User: What is the target, and where does the binder sit?

Reply: It is a DUF192 domain-containing protein from an unclassified Candidatus Omnitrophota bacterium, possibly just one domain. The site is mostly loops, with a little helix and strand.

User: Here is the target: MKIRNLTQNTVLALEAKTADTSLSRMTGLLNRSSLGDHEALIITHCQSIHMLFMRFAIDVIFVDRTDRVVGLVEGIKPYRLSPIFFKAHYAVEVKEGVIKNSKTQLGDQLALAG

And the starting binder, a 78-residue minibinder: DMTLYEALNEFHPLWAELIELVGEAHFAGDKKGEAKHAKKMGETIVEYANKLIELAKKSDDKDEAEFVLEVFWNMVNN

In silico complex, binder last:
């Protein structure tokens, strides 16, 4: 699955996977030591994330039902908790730095394809 | 007296602190401290789950109550 930022005309991910089961959401990125530049994990049913047992920092983009950005957390470190984004329907976990490099801002329109 | 959102917002910083304490103990190699904080995490989840359930039973807005309970559960699992 590919994720684009339509507002900024940038790419967030070329290879995004979805975690939509209780098990896949709980396991997330725990078996990983890093994320690639164009990798992403989509966590469904998500208004907040915790970094319990994580091994590296990530960027997190919280997105509503219309694919608009409603929350941004840059470089959340292992064993930290994000704010609650009540309007969020899912979260996109990407490599640390991707929010800045893609110029992603609150209210931006995303497109998911693929 | 306490609203569903107030209870959820009371839980969030306690949850954040416990997550950080587990991490601190983990990186220090303090197995006993890590286990202690993890036990407190479970107790805190149960405490706030019970509090939120009781508030939901009294709520005039059942859709709001379902939403807050869902957010709580997603916060614990995600």
């Amino acid at each position: 699955m590919k994720i684009r930022n339509l507002t900024q005309n940038t790419v967030l991910a070329l290879e995004a996977k979805t975690a939509d089961t209780s098990l896949s959401r709980m396991t997330g990125l725990l078996n990983r030591s890093s994320l690639g530049d164009h990798e992403a994990l989509i966590i469904t049913h998500c208004q907040s994330i915790h970094m319990l047992f994580m091994r590296f920092a990530i960027d997190v983009i919280f997105v509503d039902r219309t694919d608009r950005v409603v929350g941004l957390v840059e470089g959340i470190k292992p064993y930290r908790l994000s704010p609650i984004f009540f309007k969020a329907h899912y979260a996109v976990e990407v490599k640390e730095g991707v929010i800045k490099n893609s110029k992603t801002q609150l209210g931006d329109q995303l497109a998911l394809a693929g | 007296d306490m609203t569903l959102y107030e209870a959820l917002n009371e839980f969030h910083p306690l949850w954040a602190e416990l997550i950080e304490l587990v991490g601190e103990a983990h990186f220090a190699g303090d197995k006993k401290g890590e286990a202690k904080h993890a036990k407190k995490m479970g107790e805190t989840i149960v405490e706030y789950a019970n509090k939120l359930i009781e508030l939901a039973k009294k709520s005039d807005d059942k859709d709001e109550a379902e939403f807050v309970l869902e957010v709580f559960w997603n916060m614990v699992n995600n």

How do they meet?

Reply: Binder helix 1 runs along the target's Tyr79 to Phe86 loop, helix 2 touches target Leu52, and helix 3 and the tail reach target His45 to His50. All structures and outcomes here come from computational prediction, with no assay behind them. Each design is compared with the baseline, the best so far.

User: True or false: Asn74Asp strengthens binding.

Reply: False; predicted binding gets weaker. In helix 3, Asn74 hydrogen-bonds to target Gln47 and the backbone of target His45. Aspartate barely reaches either, probably because its charged side chain cannot donate hydrogen bonds as the amide does.

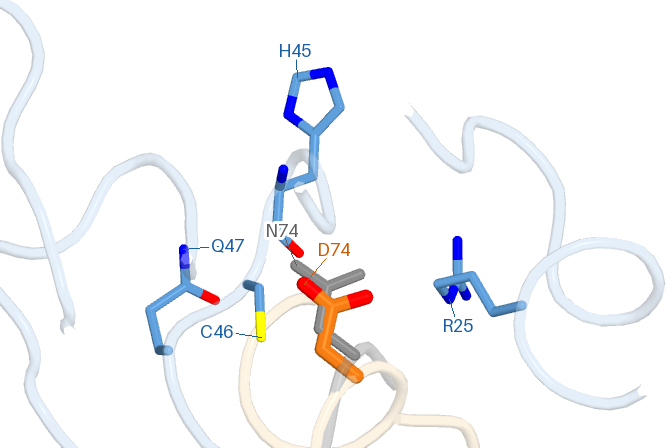
Asn74Asp near target His45 and Gln47, with the old side chain gray, the new orange and target residues blue. Each close-up shows one of several predicted models, with close polar atoms joined by dashes; only those that persist from model to model count as bonds in the text.

User: Characterise the effect of Ala16Val.

Reply: Very unfavourable: predicted binding suffers badly. Both residues pack from helix 1 against target Leu81, so the contacts don't explain it. Branched valine may crowd a tight spot.

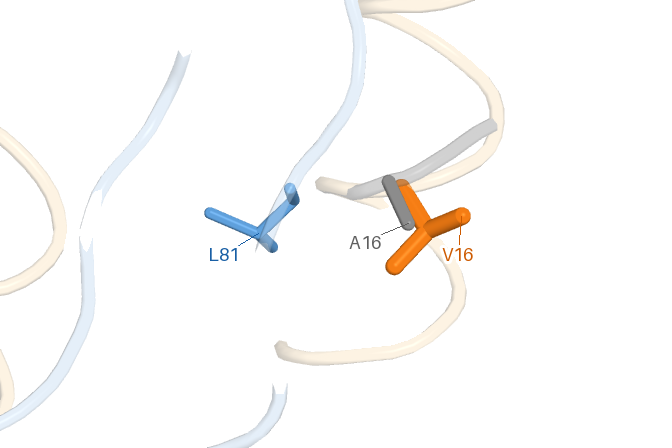
Ala16Val beside target Leu81.

User: How does Phe27Ala alter the interaction?

Reply: The modelled interaction is diminished. Phe27, in helix 1, lies against target Tyr79, and alanine seems too short to replace that aromatic contact.

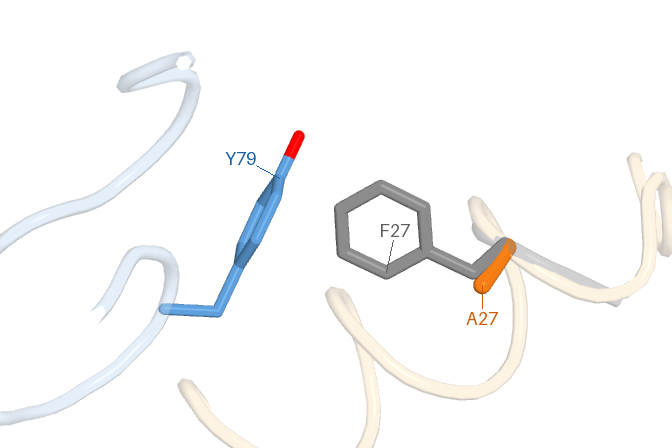
Phe27Ala beside target Tyr79.

User: Is binding enhanced by Asn9Gln/Glu20Gln/Val71Ile?

Reply: No, it is predicted to decline. In helix 1, Gln9 loses a faint touch on target Ile84 and Phe86, while Gln20 still meets target Arg80, without a complementary charge. Ile71 keeps valine's contacts with target Gln47 and Phe86. No single cause stands out.

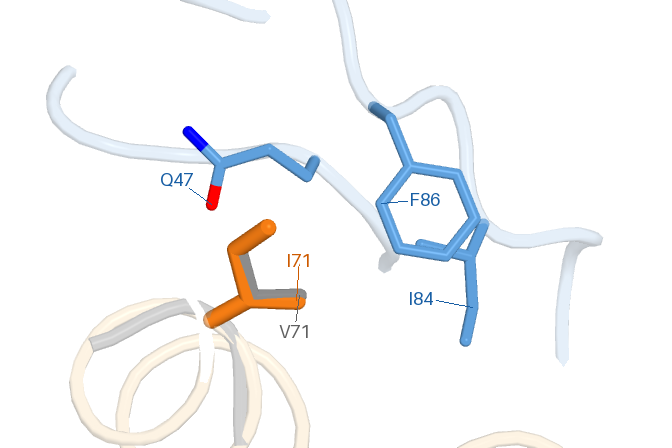
Val71Ile near target Gln47, Ile84 and Phe86.

User: How does Asn9Tyr/Glu66Lys/Glu70Asp compare with the baseline?

Reply: It outperforms it in predicted affinity, and all three mutations carry forward. Tyr9 packs against target Phe86, which asparagine only grazed. In helix 3, neither Lys66 nor Asp70 makes steady contact. The new ring is a plausible cause, though its effect is not isolated.

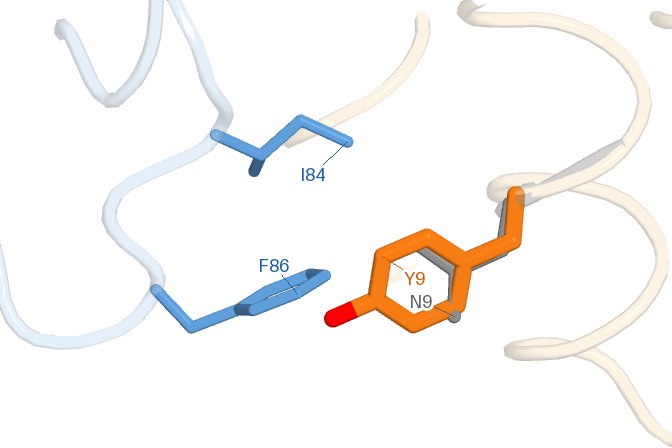
Asn9Tyr near target Ile84 and Phe86.

User: Does Glu20Trp/Val76Ser/Asn78Gln sacrifice binding strength?

Reply: Yes, a great deal, as modelled. Trp20 stays against target Arg80, but Ser76 loses a backbone hydrogen bond to target His50. At the tail, Asn78 bonds to target Arg25, His45 and His50; the longer glutamine bonds to target Ser48 and His50 instead, suggesting a displaced anchor.

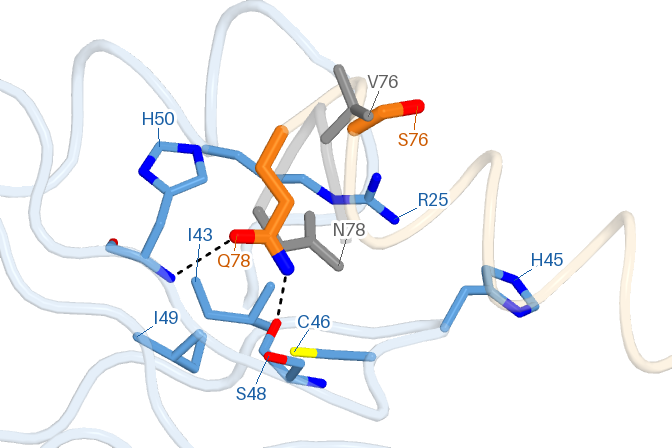
Asn78Gln and Val76Ser near target Arg25, His45 and His50.

User: True or false: Met75Phe/Val76Lys/Asn78Pro strengthens binding.

Reply: False; predicted binding is far weaker. Phe75 keeps methionine's contacts with target Ser48 and Ile84, but the tail shifts. Pro78 moves to target Ile49, Met51 and Met54, while Lys76 takes over much of Asn78's site, where target Arg25 may repel it.

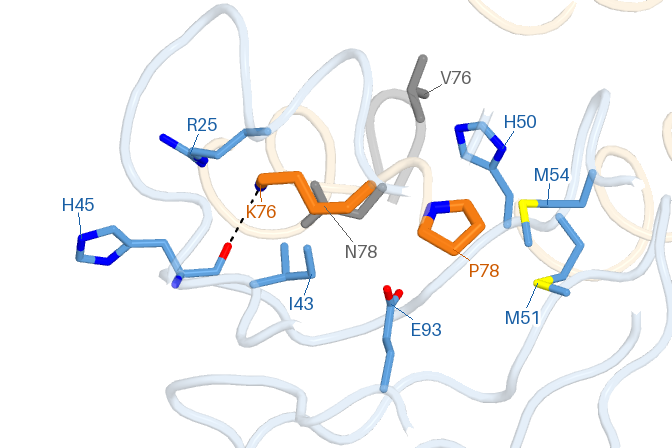
Asn78Pro and Val76Lys near target Arg25, His50 and Met54, with the old binder laid onto the new pose.

User: What is the effect of Tyr5Phe/Leu8Tyr/Tyr9Leu?

Reply: Strongly unfavourable, by prediction. All three helix 1 positions originally touch target Phe86; afterwards only Leu9 does. Binder Phe67 and Val71 lose it too, so the hydrophobic cluster around that ring appears to come apart.

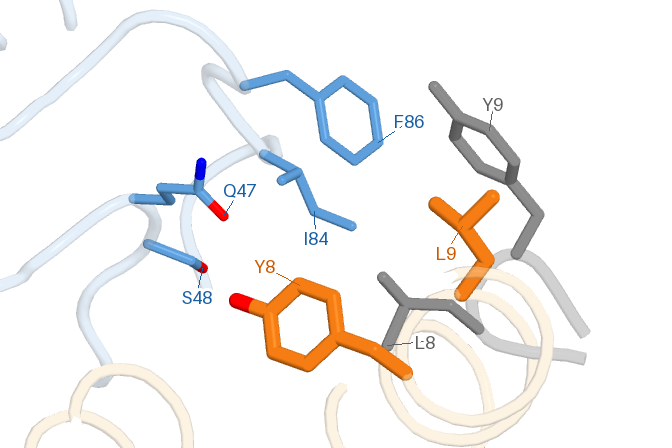
Leu8Tyr and Tyr9Leu near target Ile84 and Phe86.

User: State how Pro13Ala changes the interaction.

Reply: The predicted interaction is enhanced, and Ala13 joins the baseline. Neither residue steadily touches the target, but proline interrupts helical hydrogen bonding, so alanine may let helix 1 sit better. Binder Tyr9 now also reaches target Ile84, and binder Met75 trades target Ser48 for Leu81.

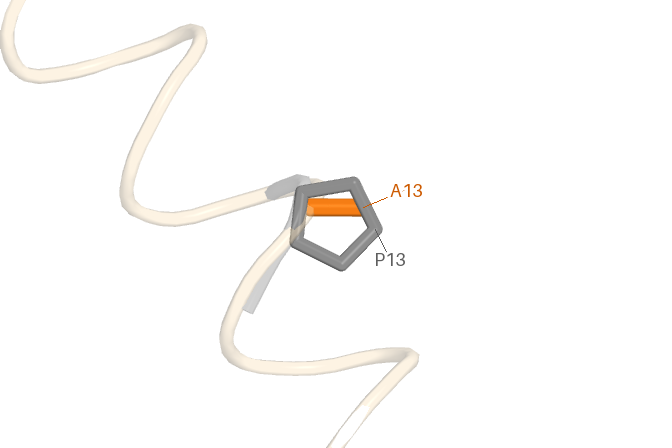
Pro13Ala, with no target residue close enough to draw.

User: Does Tyr9Phe/Ile19Tyr/Asn77Glu enhance binding?

Reply: No, predicted binding is greatly diminished, and the binder has no reliable placement. In the baseline, Ile19 of helix 1 nestles among target Leu52, Tyr79, Arg80 and Leu81, while Asn77 hardly touches the target. Tyrosine may be too large for position 19, though the other mutations could contribute.

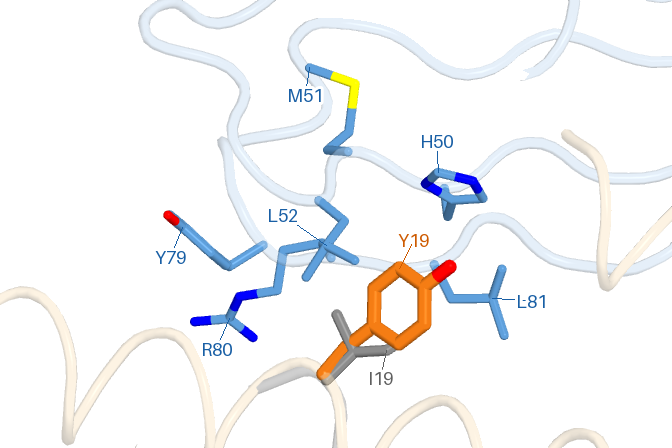
Ile19Tyr near target Leu52, Tyr79 and Leu81.

User: How does Met75Trp compare in affinity?

Reply: It is predicted to fall far short of the baseline. Flexible Met75, in helix 3, touches target Leu81 and Ile84. Tryptophan keeps only Leu81, which binder Trp15 and Ile19 both lose, suggesting the bulky ring pushes its neighbours away.

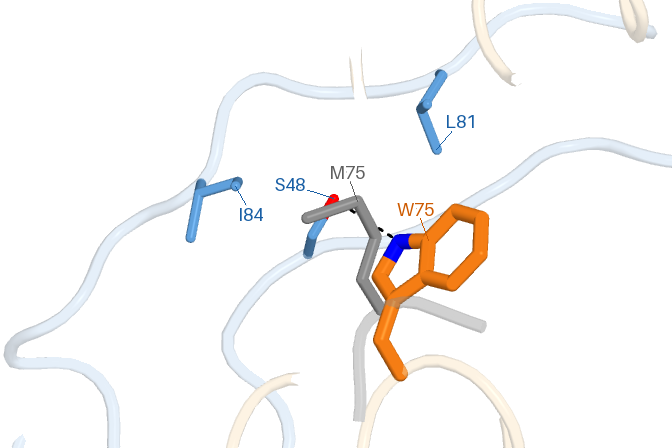
Met75Trp near target Leu81 and Ile84.

User: Does Ile19Val/Phe67His/Val71Thr cost binding strength?

Reply: Yes, the predicted cost is large. The shorter Val19 misses target Leu81. His67 swaps packing on target Phe86 for a hydrogen bond to its backbone, and Thr71 keeps its contacts but adds a hydroxyl. Together they probably thin the hydrophobic contact.

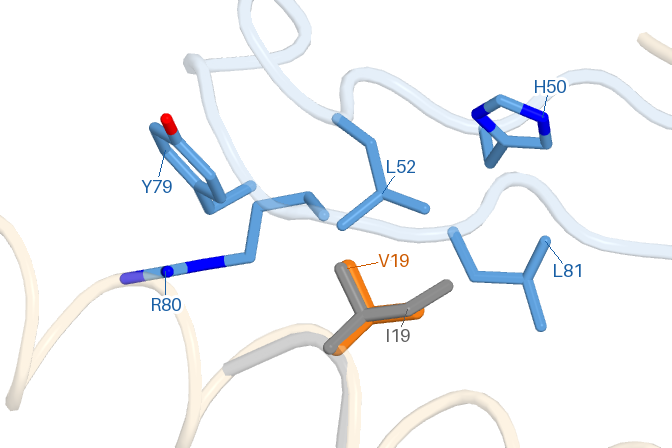
Ile19Val near target Leu52, Tyr79 and Leu81.

User: True or false: Tyr5Arg/Ile19Asp/Met41Ile improves binding.

Reply: False; computed binding gets much weaker. Arg5 still touches target Phe86, but Asp19 keeps only target Tyr79, and Ile41 in helix 2 loses target Leu52. A carboxylate likely suits this largely nonpolar patch poorly.

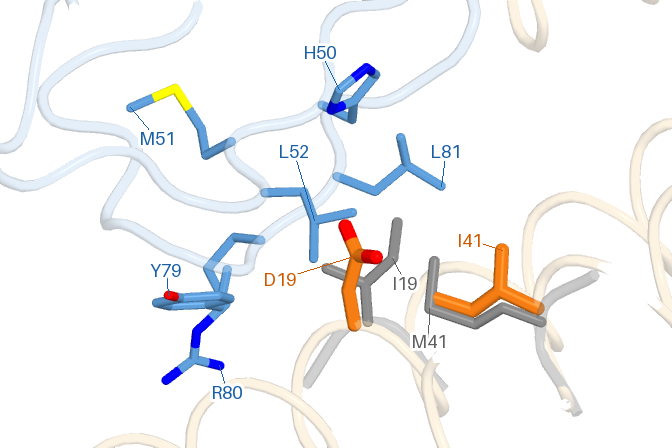
Ile19Asp and Met41Ile near target Leu52, Tyr79 and Leu81.

User: Characterise His12Val/Ile19Trp/Phe27Met.

Reply: Very unfavourable: predicted binding drops sharply, with no trustworthy arrangement to inspect. Baseline His12, in helix 1, packs on target Leu81 and Ile84 and hydrogen-bonds to the backbone of target Ser82. Valine's side chain cannot make that bond, Trp19 may overfill its space, and Met27 gives up a useful ring.

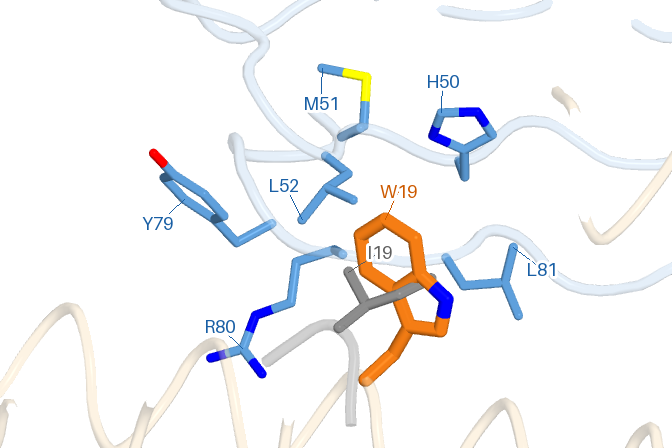
Ile19Trp near target Leu52, Tyr79 and Leu81.

User: What does Gly23Ile/His26Phe/Met75Tyr do to the interaction?

Reply: It is greatly diminished in the prediction, and the binder's position is uncertain. In baseline helix 1, Gly23 skims target Tyr79 and His26 rests against it. Added bulk there or at position 75 might obstruct the fit.

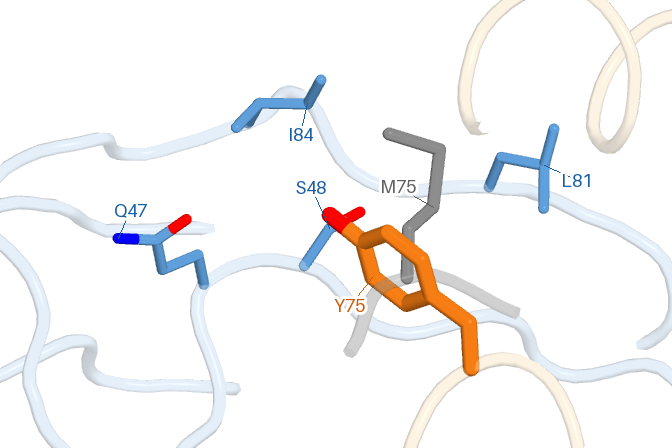
Met75Tyr near target Leu81 and Ile84.

User: Is binding enhanced by Met41Lys/Phe67Trp/Val71Phe?

Reply: No, modelled binding is far poorer, again without a dependable structure. The mutations put a charge where methionine meets target Leu52 and enlarge two helix 3 residues against target Phe86. Either could disrupt packing.

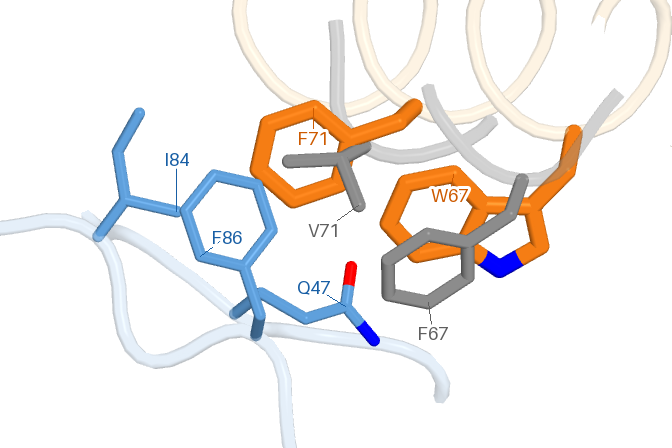
Val71Phe and Phe67Trp near target Gln47, Ile84 and Phe86.

User: How does Leu8Val/Glu20Tyr/Asn74Tyr measure up against the baseline?

Reply: Its predicted affinity falls well below it. Val8 only brushes target Ile84 and Phe86, Tyr20 loses the salt bridge that baseline Glu20 makes with target Arg80, and Tyr74 touches target His45 without either of asparagine's hydrogen bonds. Each loss may contribute.

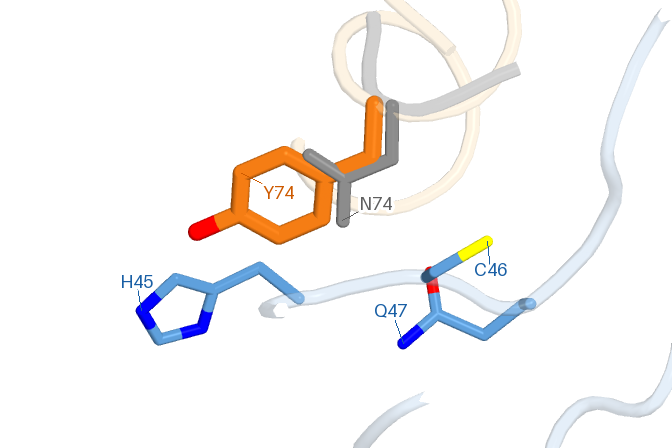
Asn74Tyr near target His45 and Gln47.

User: Does Val22Arg sacrifice binding strength?

Reply: Yes, predicted strength is lost. Val22, in helix 1, packs against target Tyr79; arginine reaches target Phe53 instead, and binder Val76 loses its bond to target His50. A compact nonpolar group seems to fit better.

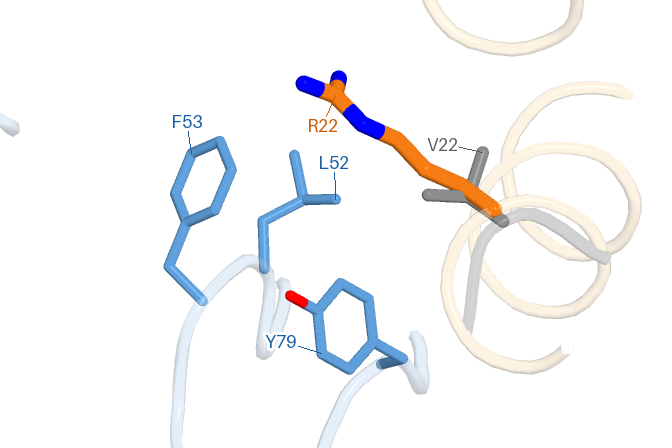
Val22Arg near target Phe53 and Tyr79.

User: Which design is best overall?

Reply: The one carrying Asn9Tyr/Pro13Ala/Glu66Lys/Glu70Asp, with a confidently modelled interface and much better predicted binding than the start: DMTLYEALYEFHALWAELIELVGEAHFAGDKKGEAKHAKKMGETIVEYANKLIELAKKSDDKDEAKFVLDVFWNMVNN

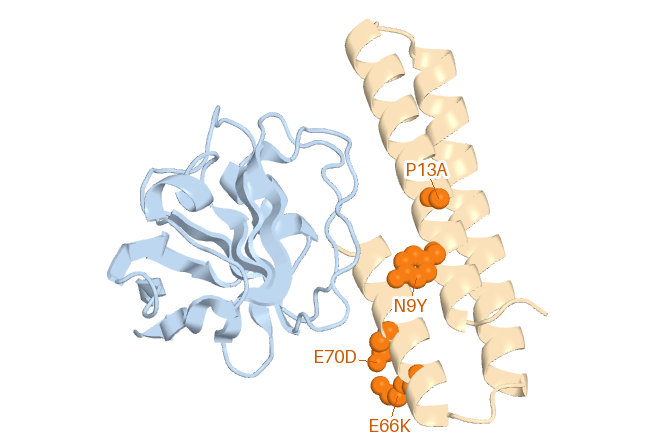
The final complex, with the target pale blue, the binder pale orange and changed side chains as orange spheres.

User: What does this target want from a binder?

Reply: The predictions favour closely fitted, mostly hydrophobic packing. Binder Tyr5, Leu8, Tyr9, Phe67 and Val71 surround target Phe86. Binder His12, Trp15, a small Ala16, a mid-sized Ile19 and a flexible Met75 cover target Leu81. Binder Val22, His26 and aromatic Phe27 meet target Tyr79, and Met41 meets target Leu52.

For polar anchors, they favour the binder's Asn74 amide at target His45 and Gln47, Glu20 opposite target Arg80, and a tail with Val76 and Asn78 bonded to target His50. Alanine is preferred to proline at binder position 13.

They disfavour extra bulk at binder positions 16 and 75, losing the ring at 27, and charge at 22 or 74. Designs that replace Ile19 or rework the tail also fare poorly, though those mutations always come with others.